User: How does an antibody grip a helical surface crowded with glutamates, with a few basic and hydrophobic side chains among them? That is the problem at this site on a DUF3597 domain-containing protein from Sphingomonas.

The target is: MSNPNSSEDSSFQHDANPRPDAQGQAALLLIESLIHSLIDNGALTKAQAIEAIESASEVKEESASENKESKTVLRRSLALLEQMQISIESKEGRYDTA

The starting antibody Fv is: VH: QVQLQESGPGLVKPSETLSLTCTVSGFDVEYRSRHWVRQAPGKGLEWLGVIDTEENTYYNTPFTSRLTISVDTSKNQFSLKLSSVTAADTAVYYCARSKLTYFDHWGQGTLVTVSS VL: EIVLTQSPDFQSVTPKEKVTITCRASQSVVSFLHWYQQKPDQSPKLLIKHASRLHSGIPSRFSGSGSGTDFTLTINSLEAEDAATYYCQQSRSYPWTFGQGTKLEIK

A model of the two together, with the target as the first chain:
């Protein structure tokens, strides 16, 4: 059984609209830059990158329930993953083959 | 298991307000964008609008003056209000969520008839 | 507003045949184009996301292709349960729009 709400309010109560912390911001920028570079040099297809992001989103939803993660942190994390996927999906590229 | 279920009156009089609620289970409504889509009898699908996870709303052009989409996270619900309805608003109304800009889950739909 | 035009509007088909449905956008949607199946008295069901990616649980006889303005849904070896109306939907820009639908019936 999931533990539905013991941590849901701690981040929300103190952090109504949080920005990612410095480590998180740096990690997101680096990963997005790396994905774009790999797509540009042909080492990764756009489809592969998007599948990885979809998988991360699903894992995040599952682990947040199990780990009593704040609802605010989960909501923001999923939104950031979606923004990254939209950025990659908008990329025009000849490497979009599976 | 993600589920969405529409509820509300099936009959609405012209000039009144059509009001529907979508009750969500299997995920917290605040984590994905929430949409309303309708389908007039024998016709295609029509996107009405969305309320995103930051509670910004975007409405299809013909509905901007009549449509309100809102969310109640404490009840895990979101709602549609369409004012000043006419017979042209008779349709099956679907609630849906989007994930990465596609609709991955839909409600079963509810027919709303606008008639005197 | 981006208009999506599907072809054909209607097709009567024999089981085991290959079926091709096209969707043309009035301006580029890049790959923000998705396909749905709707059976009578049911809600739509996602088949293909982002032009060519098969959604989880959808049979491999379904496939999608295209980018920009011209998109195709293909059903290899049609099954009787594939009788339905098929819609394309774009999410490149608001308002999001659907094609007018393509109805497939079994002969």
């Amino acid at each position: 059984m999931s533990n539905p709400n013991s941590s849901e309010d701690s981040s929300f109560q103190h952090d109504a609209n949080p920005r990612p912390d410095a480590q998180g911001q740096a990690a997101l920028l680096l990963i997005e830059s790396l994905i774009h570079s790999l797509i540009d040099n042909g080492a990764l297809t756009k489809a592969q990158a998007i599948e990885a992001i979809e998988s991360a989103s699903e894992v995040k939803e599952e682990s947040a329930s199990e780990n009593k993660e704040s609802k605010t942190v989960l909501r923001r994390s999923l939104a950031l993953l979606e923004q990254m996927q939209i950025s990659i999906e908008s990329k025009e590229g000849r490497y979009d083959t599976a | 298991q993600v589920q969405l279920q529409e509820s509300g009156p099936g009959l609405v009089k012209p000039s009144e307000t059509l009001s529907l609620t979508c009750t969500v289970s299997g995920f917290d409504v605040e984590y994905r964008s929430r949409h309303w889509v309708r389908q007039a009898p024998g016709k295609g699908l029509e996107w009405l609008g969305v309320i995103d996870t930051e509670e910004n709303t975007y409405y299809n052009t013909p509905f901007t003056s009549r449509l309100t989409i809102s969310v109640d996270t404490s009840k895990n619900q979101f709602s549609l209000k369409l004012s000043s309805v006419t017979a042209a608003d008779t349709a099956v109304y679907y609630c849906a969520r989007s994930k990465l800009t596609y609709f991955d889950h839909w409600g079963q739909g509810t027919l709303v008839t606008v008639s005197s | 507003e981006i208009v999506l035009t599907q072809s054909p509007d209607f097709q009567s088909v024999t089981p085991k045949e290959k079926v091709t449905i096209t969707c043309r956008a009035s301006q580029s949607v890049v790959s923000f184009l998705h396909w749905y199946q709707q059976k009578p008295d049911q809600s739509p069901k996602l088949l293909i996301k982002h032009a060519s990616r098969l959604h989880s649980g959808i049979p491999s006889r379904f496939s999608g292709s295209g980018s920009g303005t011209d998109f195709t849904l293909t059903i290899n070896s049609l099954e009787a349960e594939d009788a339905a109306t098929y819609y394309c939907q774009q999410s490149r820009s608001y308002p999001w729009t659907f094609g007018q639908g393509t109805k497939l019936e079994i002969k």

Advisor: Charged groups give up water reluctantly, so a binder generally has to offer them partners while covering the nonpolar patches nearby. Every structure and outcome here is predicted by computation, and none is measured. Numbering runs sequentially along each chain, without an antibody numbering scheme. The starting design is the running best until a variant beats it.

User: Heavy-chain Arg32, in CDR-H1, forms a salt bridge with target Glu61. Does the R32I variant retain, exceed or fall short of the binding of the running best?

Advisor: It is predicted to fall short. No reliable pose emerges, so the new contacts are unknown. Isoleucine has no charge to offer Glu61, which is the likely cost.

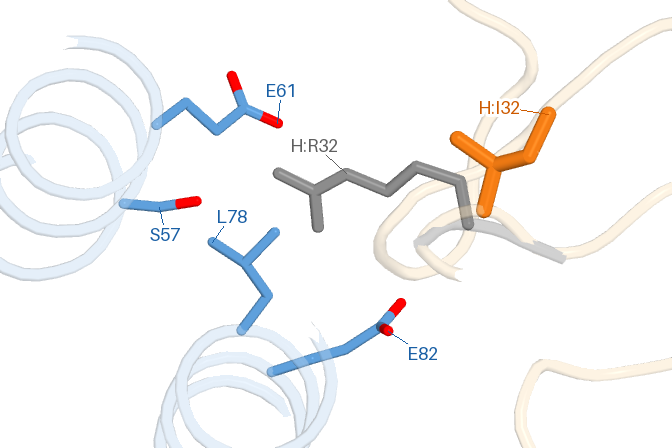
Heavy-chain R32I is overlaid on the earlier pose, with the old side chain gray, the new one orange, and target Ser57, Glu61, Leu78 and Glu82 blue. These views use one predicted model apiece and draw its polar contacts as dashes; some don't hold up in repeat predictions, and the text doesn't count them.

User: Heavy-chain Tyr58, in CDR-H2, has no lasting contact with the target. How does the Y58N variant stack up against the running best?

Advisor: Roughly level in predicted binding, and the edit is not kept. Asparagine finds no steady partner either, suggesting that this position lies outside the working interface.

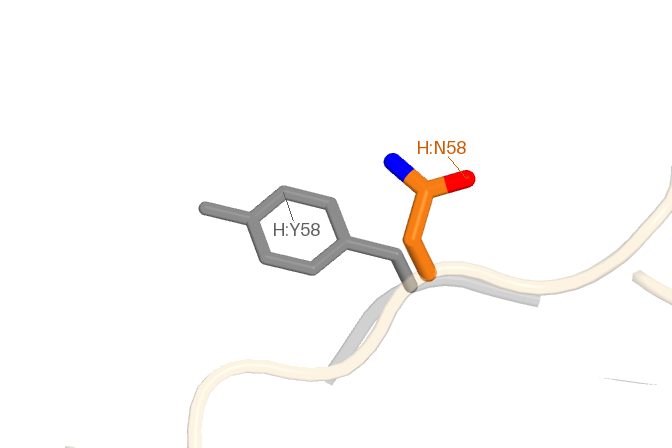
Heavy-chain Y58N is shown, with no target residue near enough to draw.

User: Back at heavy-chain Arg32, the partner of target Glu61, what is the effect of R32V?

Advisor: Unfavourable: predicted binding suffers, and the variant cannot be placed with confidence. Valine and isoleucine both remove the arginine's charge and reach, so the salt bridge probably matters. Arg32 stays.

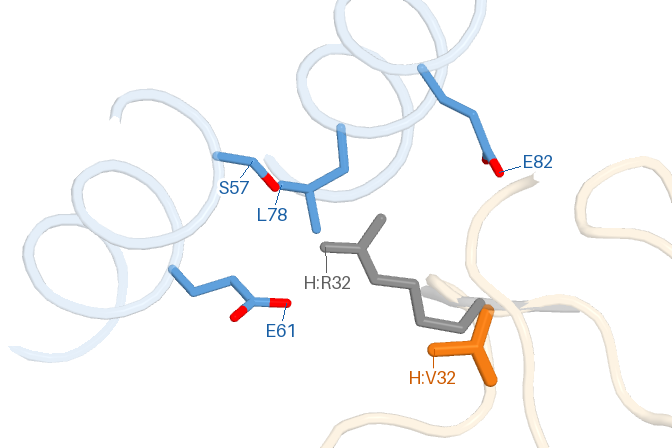
Heavy-chain R32V is overlaid on the earlier pose beside target Ser57, Glu61, Leu78 and Glu82.

User: Light-chain Arg53, in CDR-L2, rests against target Ile50 and forms salt bridges with Glu54 and Glu89. Could R53H boost binding?

Advisor: No, it is expected to reduce binding. The pose is uncertain, but a short, mostly neutral polar ring may give up the salt bridges without offering good packing in return.

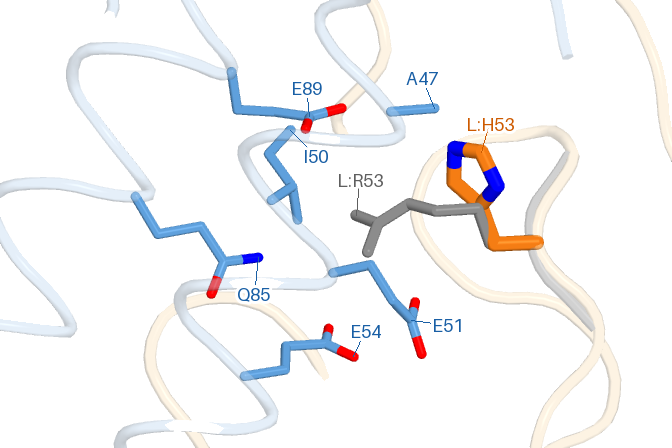
Light-chain R53H is overlaid on the earlier pose near target Ile50, Glu51, Glu54 and Glu89.

User: Heavy-chain Leu100, in CDR-H3, touches target Glu54, Glu82 and Gln85, with a backbone hydrogen bond to Glu82. Does L100M retain, exceed or fall short of the running best's binding?

Advisor: It exceeds it by a large predicted margin, and L100M is carried forward. Methionine keeps the backbone bond and the packing against Glu82 and Gln85, while heavy-chain Thr53 gains a backbone hydrogen bond to target Arg75. The flexible, unbranched side chain may let the loops settle more comfortably, though the contacts alone hardly explain so large a gain.

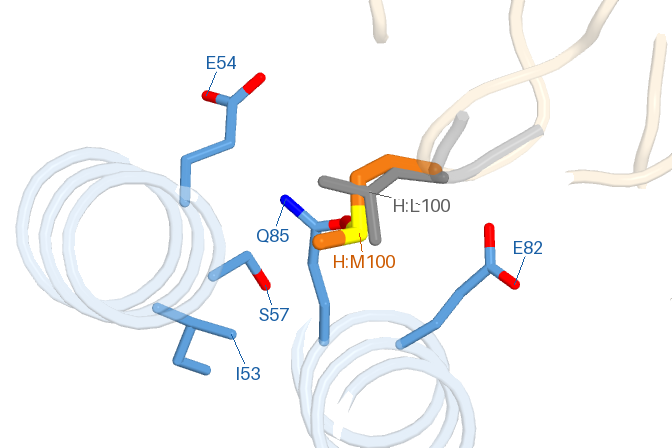
Heavy-chain L100M is shown among target Ile53, Glu54, Ser57, Glu82 and Gln85.

User: Light-chain Ser31, in CDR-L1, hydrogen-bonds to target Glu89. How does S31F compare with the new running best?

Advisor: Far behind it in the predictions, with no dependable pose. Phenylalanine removes the hydroxyl and probably pushes a bulky nonpolar ring toward the carboxylate.

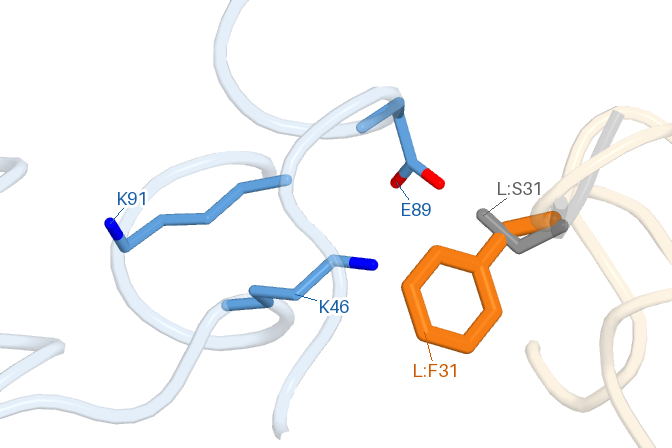
Light-chain S31F is overlaid on the earlier pose near target Lys46, Glu89 and Lys91.

User: Light-chain Arg92, in CDR-L3, hydrogen-bonds to target Ser90. Characterise the effect of R92H.

Advisor: Unfavourable: modelled binding weakens. Histidine makes no persistent contact with the target, presumably because it is too short to reach Ser90.

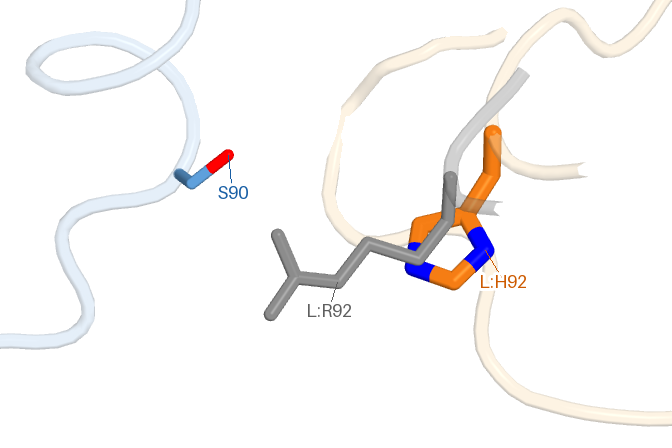
Light-chain R92H is shown with target Ser90.

User: Heavy-chain Tyr102, in CDR-H3, hydrogen-bonds to target Glu54. Could Y102W raise affinity?

Advisor: No, predicted binding drops sharply, and no convincing pose is found. Tryptophan can also donate a hydrogen bond, but from a different place on a larger ring, so it probably cannot stand in for the tyrosine hydroxyl.

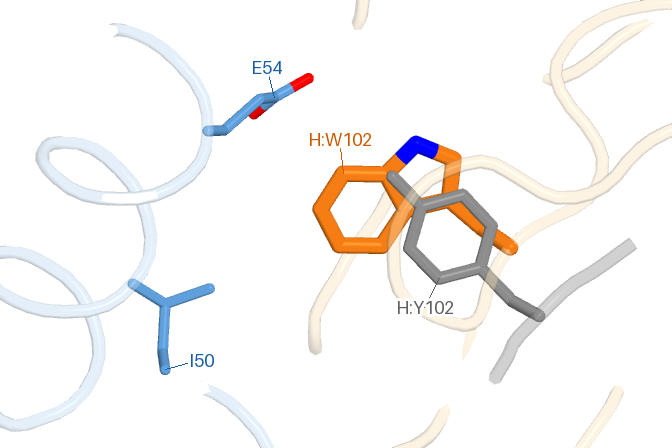
Heavy-chain Y102W is shown with target Ile50 and Glu54.

User: In the running best, heavy-chain Glu30 of CDR-H1 lies against target Lys71. Does the E30R variant match, beat or fall short of that design?

Advisor: Its computed binding falls short. Arginine still lies against Lys71, but now positive charges sit close together. Repulsion is the likely cause: an acidic target can still have a locally basic patch.

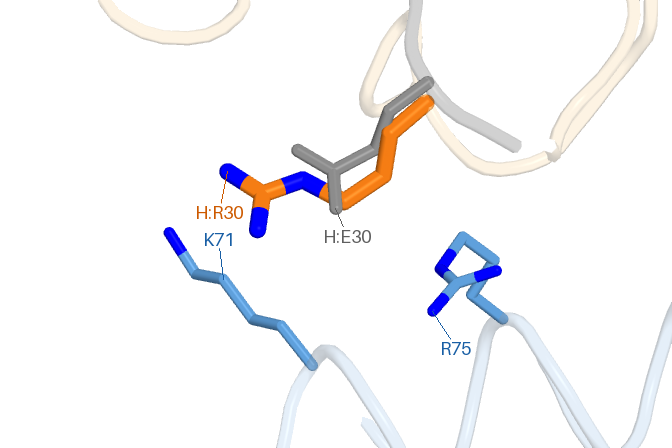
Heavy-chain E30R is shown with target Lys71 and Arg75.

User: Heavy-chain Thr101, in CDR-H3, sits against target Ile86. How does T101W stack up?

Advisor: Far behind the running best in predicted binding. Tryptophan touches target Ile86 and Glu82 and hydrogen-bonds to the Glu82 backbone, but the pose shifts and light-chain His50 loses its packing against target Glu89. The large ring seems to win local contacts at the expense of the overall fit.

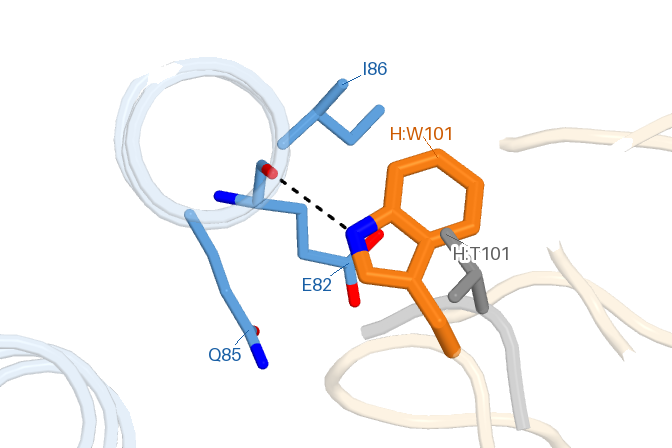
Heavy-chain T101W is shown with target Glu82, Gln85 and Ile86.

User: Heavy-chain Asp28, in CDR-H1, forms a salt bridge with target Lys71. What does D28N do to binding?

Advisor: The predicted effect is strongly unfavourable. Asparagine holds no steady contact, heavy-chain Tyr31 loses its packing against Lys71, and heavy-chain Tyr102 loses its hydrogen bond to target Glu54. Since asparagine is nearly the same shape as aspartate, the missing charge is the likely cause.

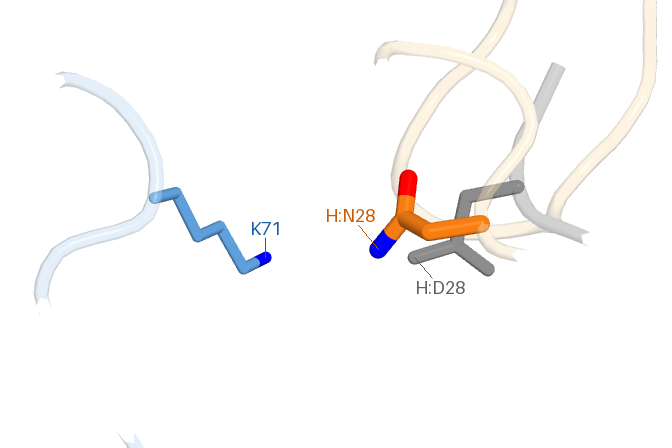
Heavy-chain D28N is shown with target Lys71.

User: Light-chain Phe32, in CDR-L1, covers target Ile86, Glu89 and Ser90. Could F32R strengthen binding?

Advisor: No, it is predicted to weaken it. Arginine packs against Glu89 and makes a backbone hydrogen bond with it, but leaves Ile86 and Ser90, and the pose moves. Light-chain Val30 gains contact with Glu89 as light-chain His50 loses it, and heavy-chain Met100 loses its backbone bond to target Glu82. The new contacts apparently cannot replace the ring's packing.

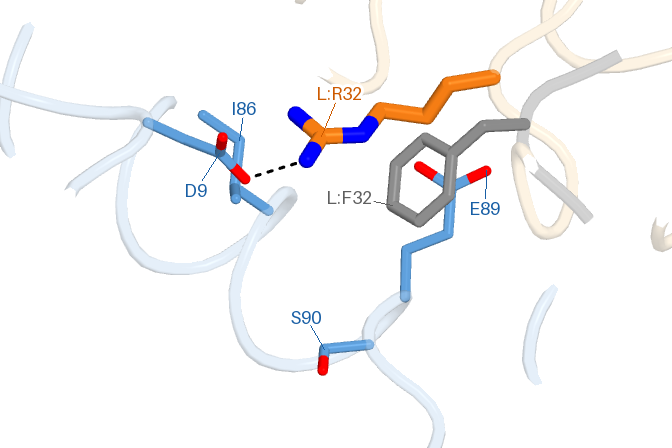
Light-chain F32R is shown with target Asp9, Ile86, Glu89 and Ser90.

User: Take heavy-chain Asp28 again, paired with target Lys71. Does D28S retain, exceed or fall short of the running best's binding?

Advisor: It falls short in the predictions. Serine has no stable contact with the target. Both neutral replacements lose the salt bridge, which points to a need for negative charge, though it is unclear why serine costs less than asparagine.

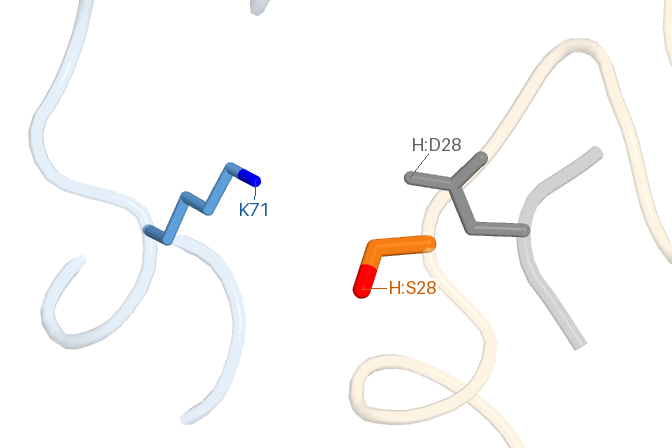
Heavy-chain D28S is shown with target Lys71.

User: Light-chain F32L puts leucine where the ring meets target Ile86, Glu89 and Ser90. Where does this variant stand?

Advisor: Far behind the running best in modelled binding, and without a trustworthy pose. Hydrophobicity alone seems insufficient, perhaps because leucine lacks the ring's broad, flat face.

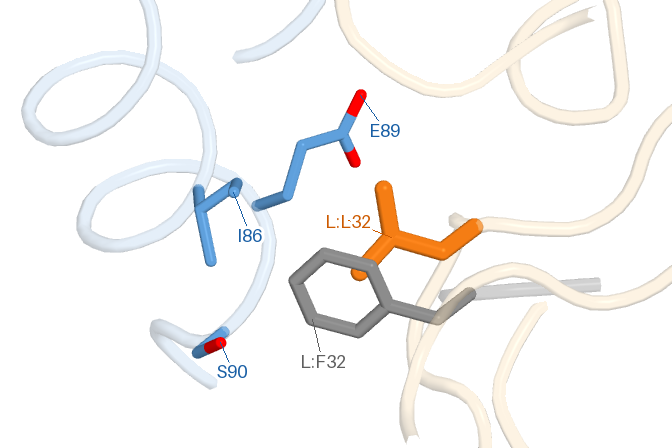
Light-chain F32L is shown with target Ile86, Glu89 and Ser90.

User: Light-chain Val30, in CDR-L1, leans on target Ser90. Characterise the effect of V30G.

Advisor: Unfavourable: computed binding suffers. Glycine only grazes target Glu89. Light-chain Ser31 gains a backbone hydrogen bond to Glu89, and light-chain His50 trades its contact with Glu89 for target Ile50. Removing the side chain probably sacrifices packing and loosens the loop.

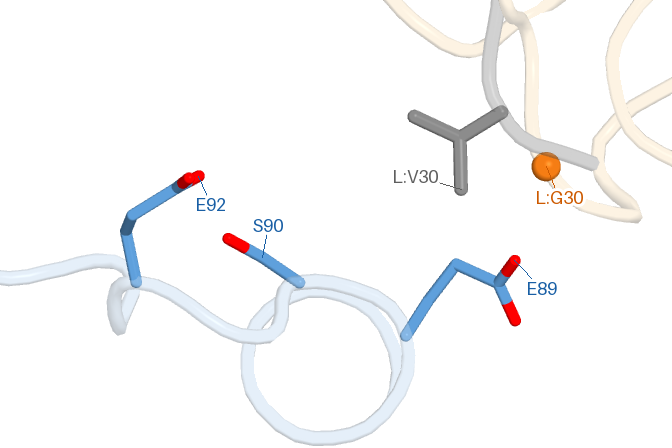
Light-chain V30G is shown with target Glu89, Ser90 and Glu92.

User: Could light-chain F32I, replacing the ring against target Ile86, Glu89 and Ser90 with isoleucine, boost binding?

Advisor: No, a large loss is predicted, and the binding geometry is unresolved. With arginine, leucine and isoleucine all trailing phenylalanine, aromatic shape looks like the valuable feature here.

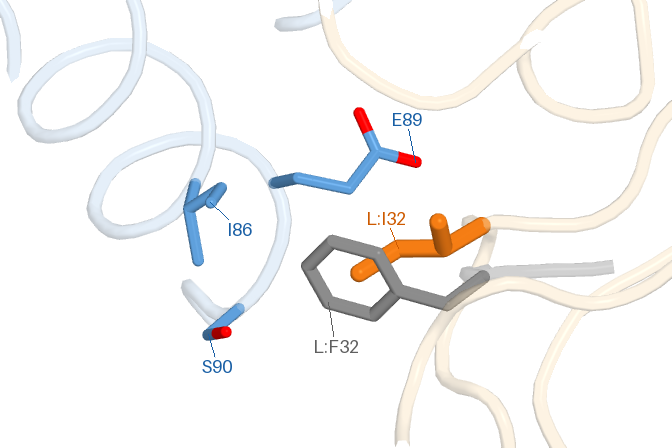
Light-chain F32I is shown with target Ile86, Glu89 and Ser90.

User: Heavy-chain Lys99, in CDR-H3, forms a salt bridge with target Glu58. Does K99R match, exceed or fall short of the running best?

Advisor: It falls far short in predicted binding, with no credible pose to inspect. The charge is unchanged, so the difficulty may be fitting arginine's longer side chain and wider tip into the space that lysine occupies.

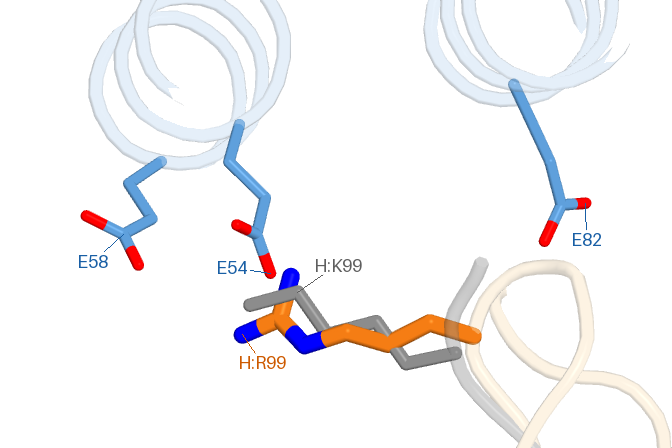
Heavy-chain K99R is overlaid on the earlier pose near target Glu54, Glu58 and Glu82.

User: In the running best, light-chain Arg53 touches target Ile50 and forms a salt bridge with Glu54. How does R53L stack up?

Advisor: Ahead in predicted binding, so it becomes the running best. Leucine packs against target Ile50 and Glu51. Elsewhere in the light chain, His50 gains contact with target Ile50, Ser31 packs against target Glu89, and Phe32 gains a backbone hydrogen bond to Glu89. Heavy-chain Met100 loses its backbone bond to target Glu82. Better nonpolar packing around Ile50 plausibly outweighs the lost salt bridge, a compensation that the more polar histidine may not have supplied in the starting design.

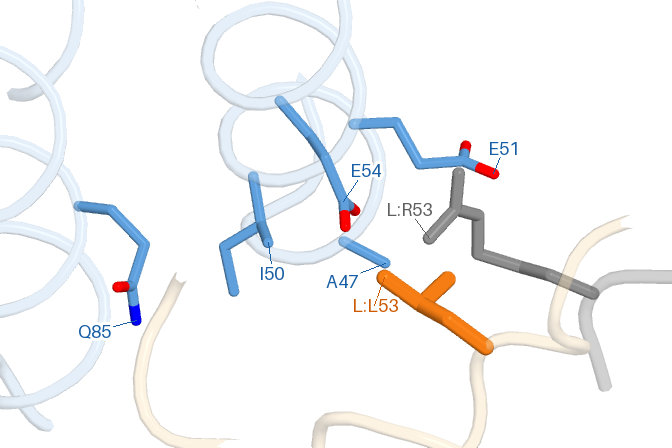
Light-chain R53L is shown with target Ala47, Ile50, Glu51, Glu54 and Gln85.

User: Which design is best overall?

Advisor: The one carrying heavy-chain L100M and light-chain R53L. It is predicted to bind far better than the start, with moderate confidence in the modelled interface.

Its sequence is: VH: QVQLQESGPGLVKPSETLSLTCTVSGFDVEYRSRHWVRQAPGKGLEWLGVIDTEENTYYNTPFTSRLTISVDTSKNQFSLKLSSVTAADTAVYYCARSKMTYFDHWGQGTLVTVSS VL: EIVLTQSPDFQSVTPKEKVTITCRASQSVVSFLHWYQQKPDQSPKLLIKHASLLHSGIPSRFSGSGSGTDFTLTINSLEAEDAATYYCQQSRSYPWTFGQGTKLEIK

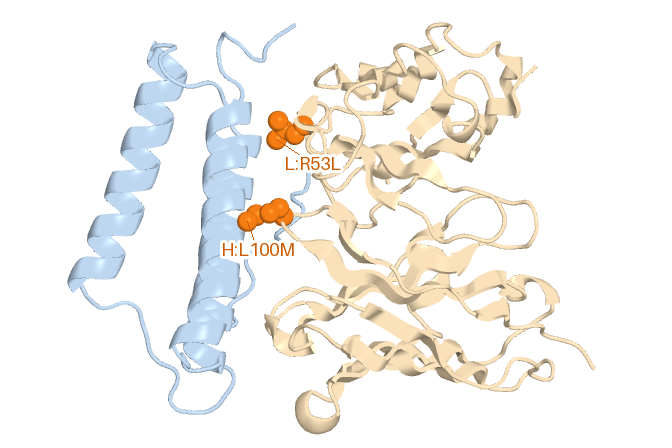
The final complex is shown with the target pale blue, the binder pale orange, and heavy-chain Met100 and light-chain Leu53 as orange spheres.

User: What does this target want from a binder?

Advisor: The predictions favour charges matched locally. On the heavy chain, that means Asp28 for target Lys71, Arg32 for target Glu61, and lysine rather than arginine at position 99 for target Glu58. They also favour well-placed hydrogen-bond donors: heavy-chain Tyr102 for target Glu54, light-chain Ser31 for target Glu89, and light-chain Arg92 for target Ser90.

For packing, they favour flexible methionine at heavy-chain position 100, which in the final model meets target Ile53, Leu81, Glu82 and Gln85. On the light chain, they prefer Leu53 against target Ile50, aromatic Phe32 over target Ile86, and valine over glycine at position 30. Heavy-chain Tyr31 covers target Leu74 and Leu78, and light-chain Lys49 pairs with target Glu54, though no variant tests either.

The predictions argue against positive charge beside target Lys71, neutralising heavy-chain Asp28 or Arg32, and bulky rings at light-chain position 31 or heavy-chain position 101. Even swaps that preserve charge or aromatic character can carry a large predicted cost, so a side chain's shape deserves as much attention as its chemical class.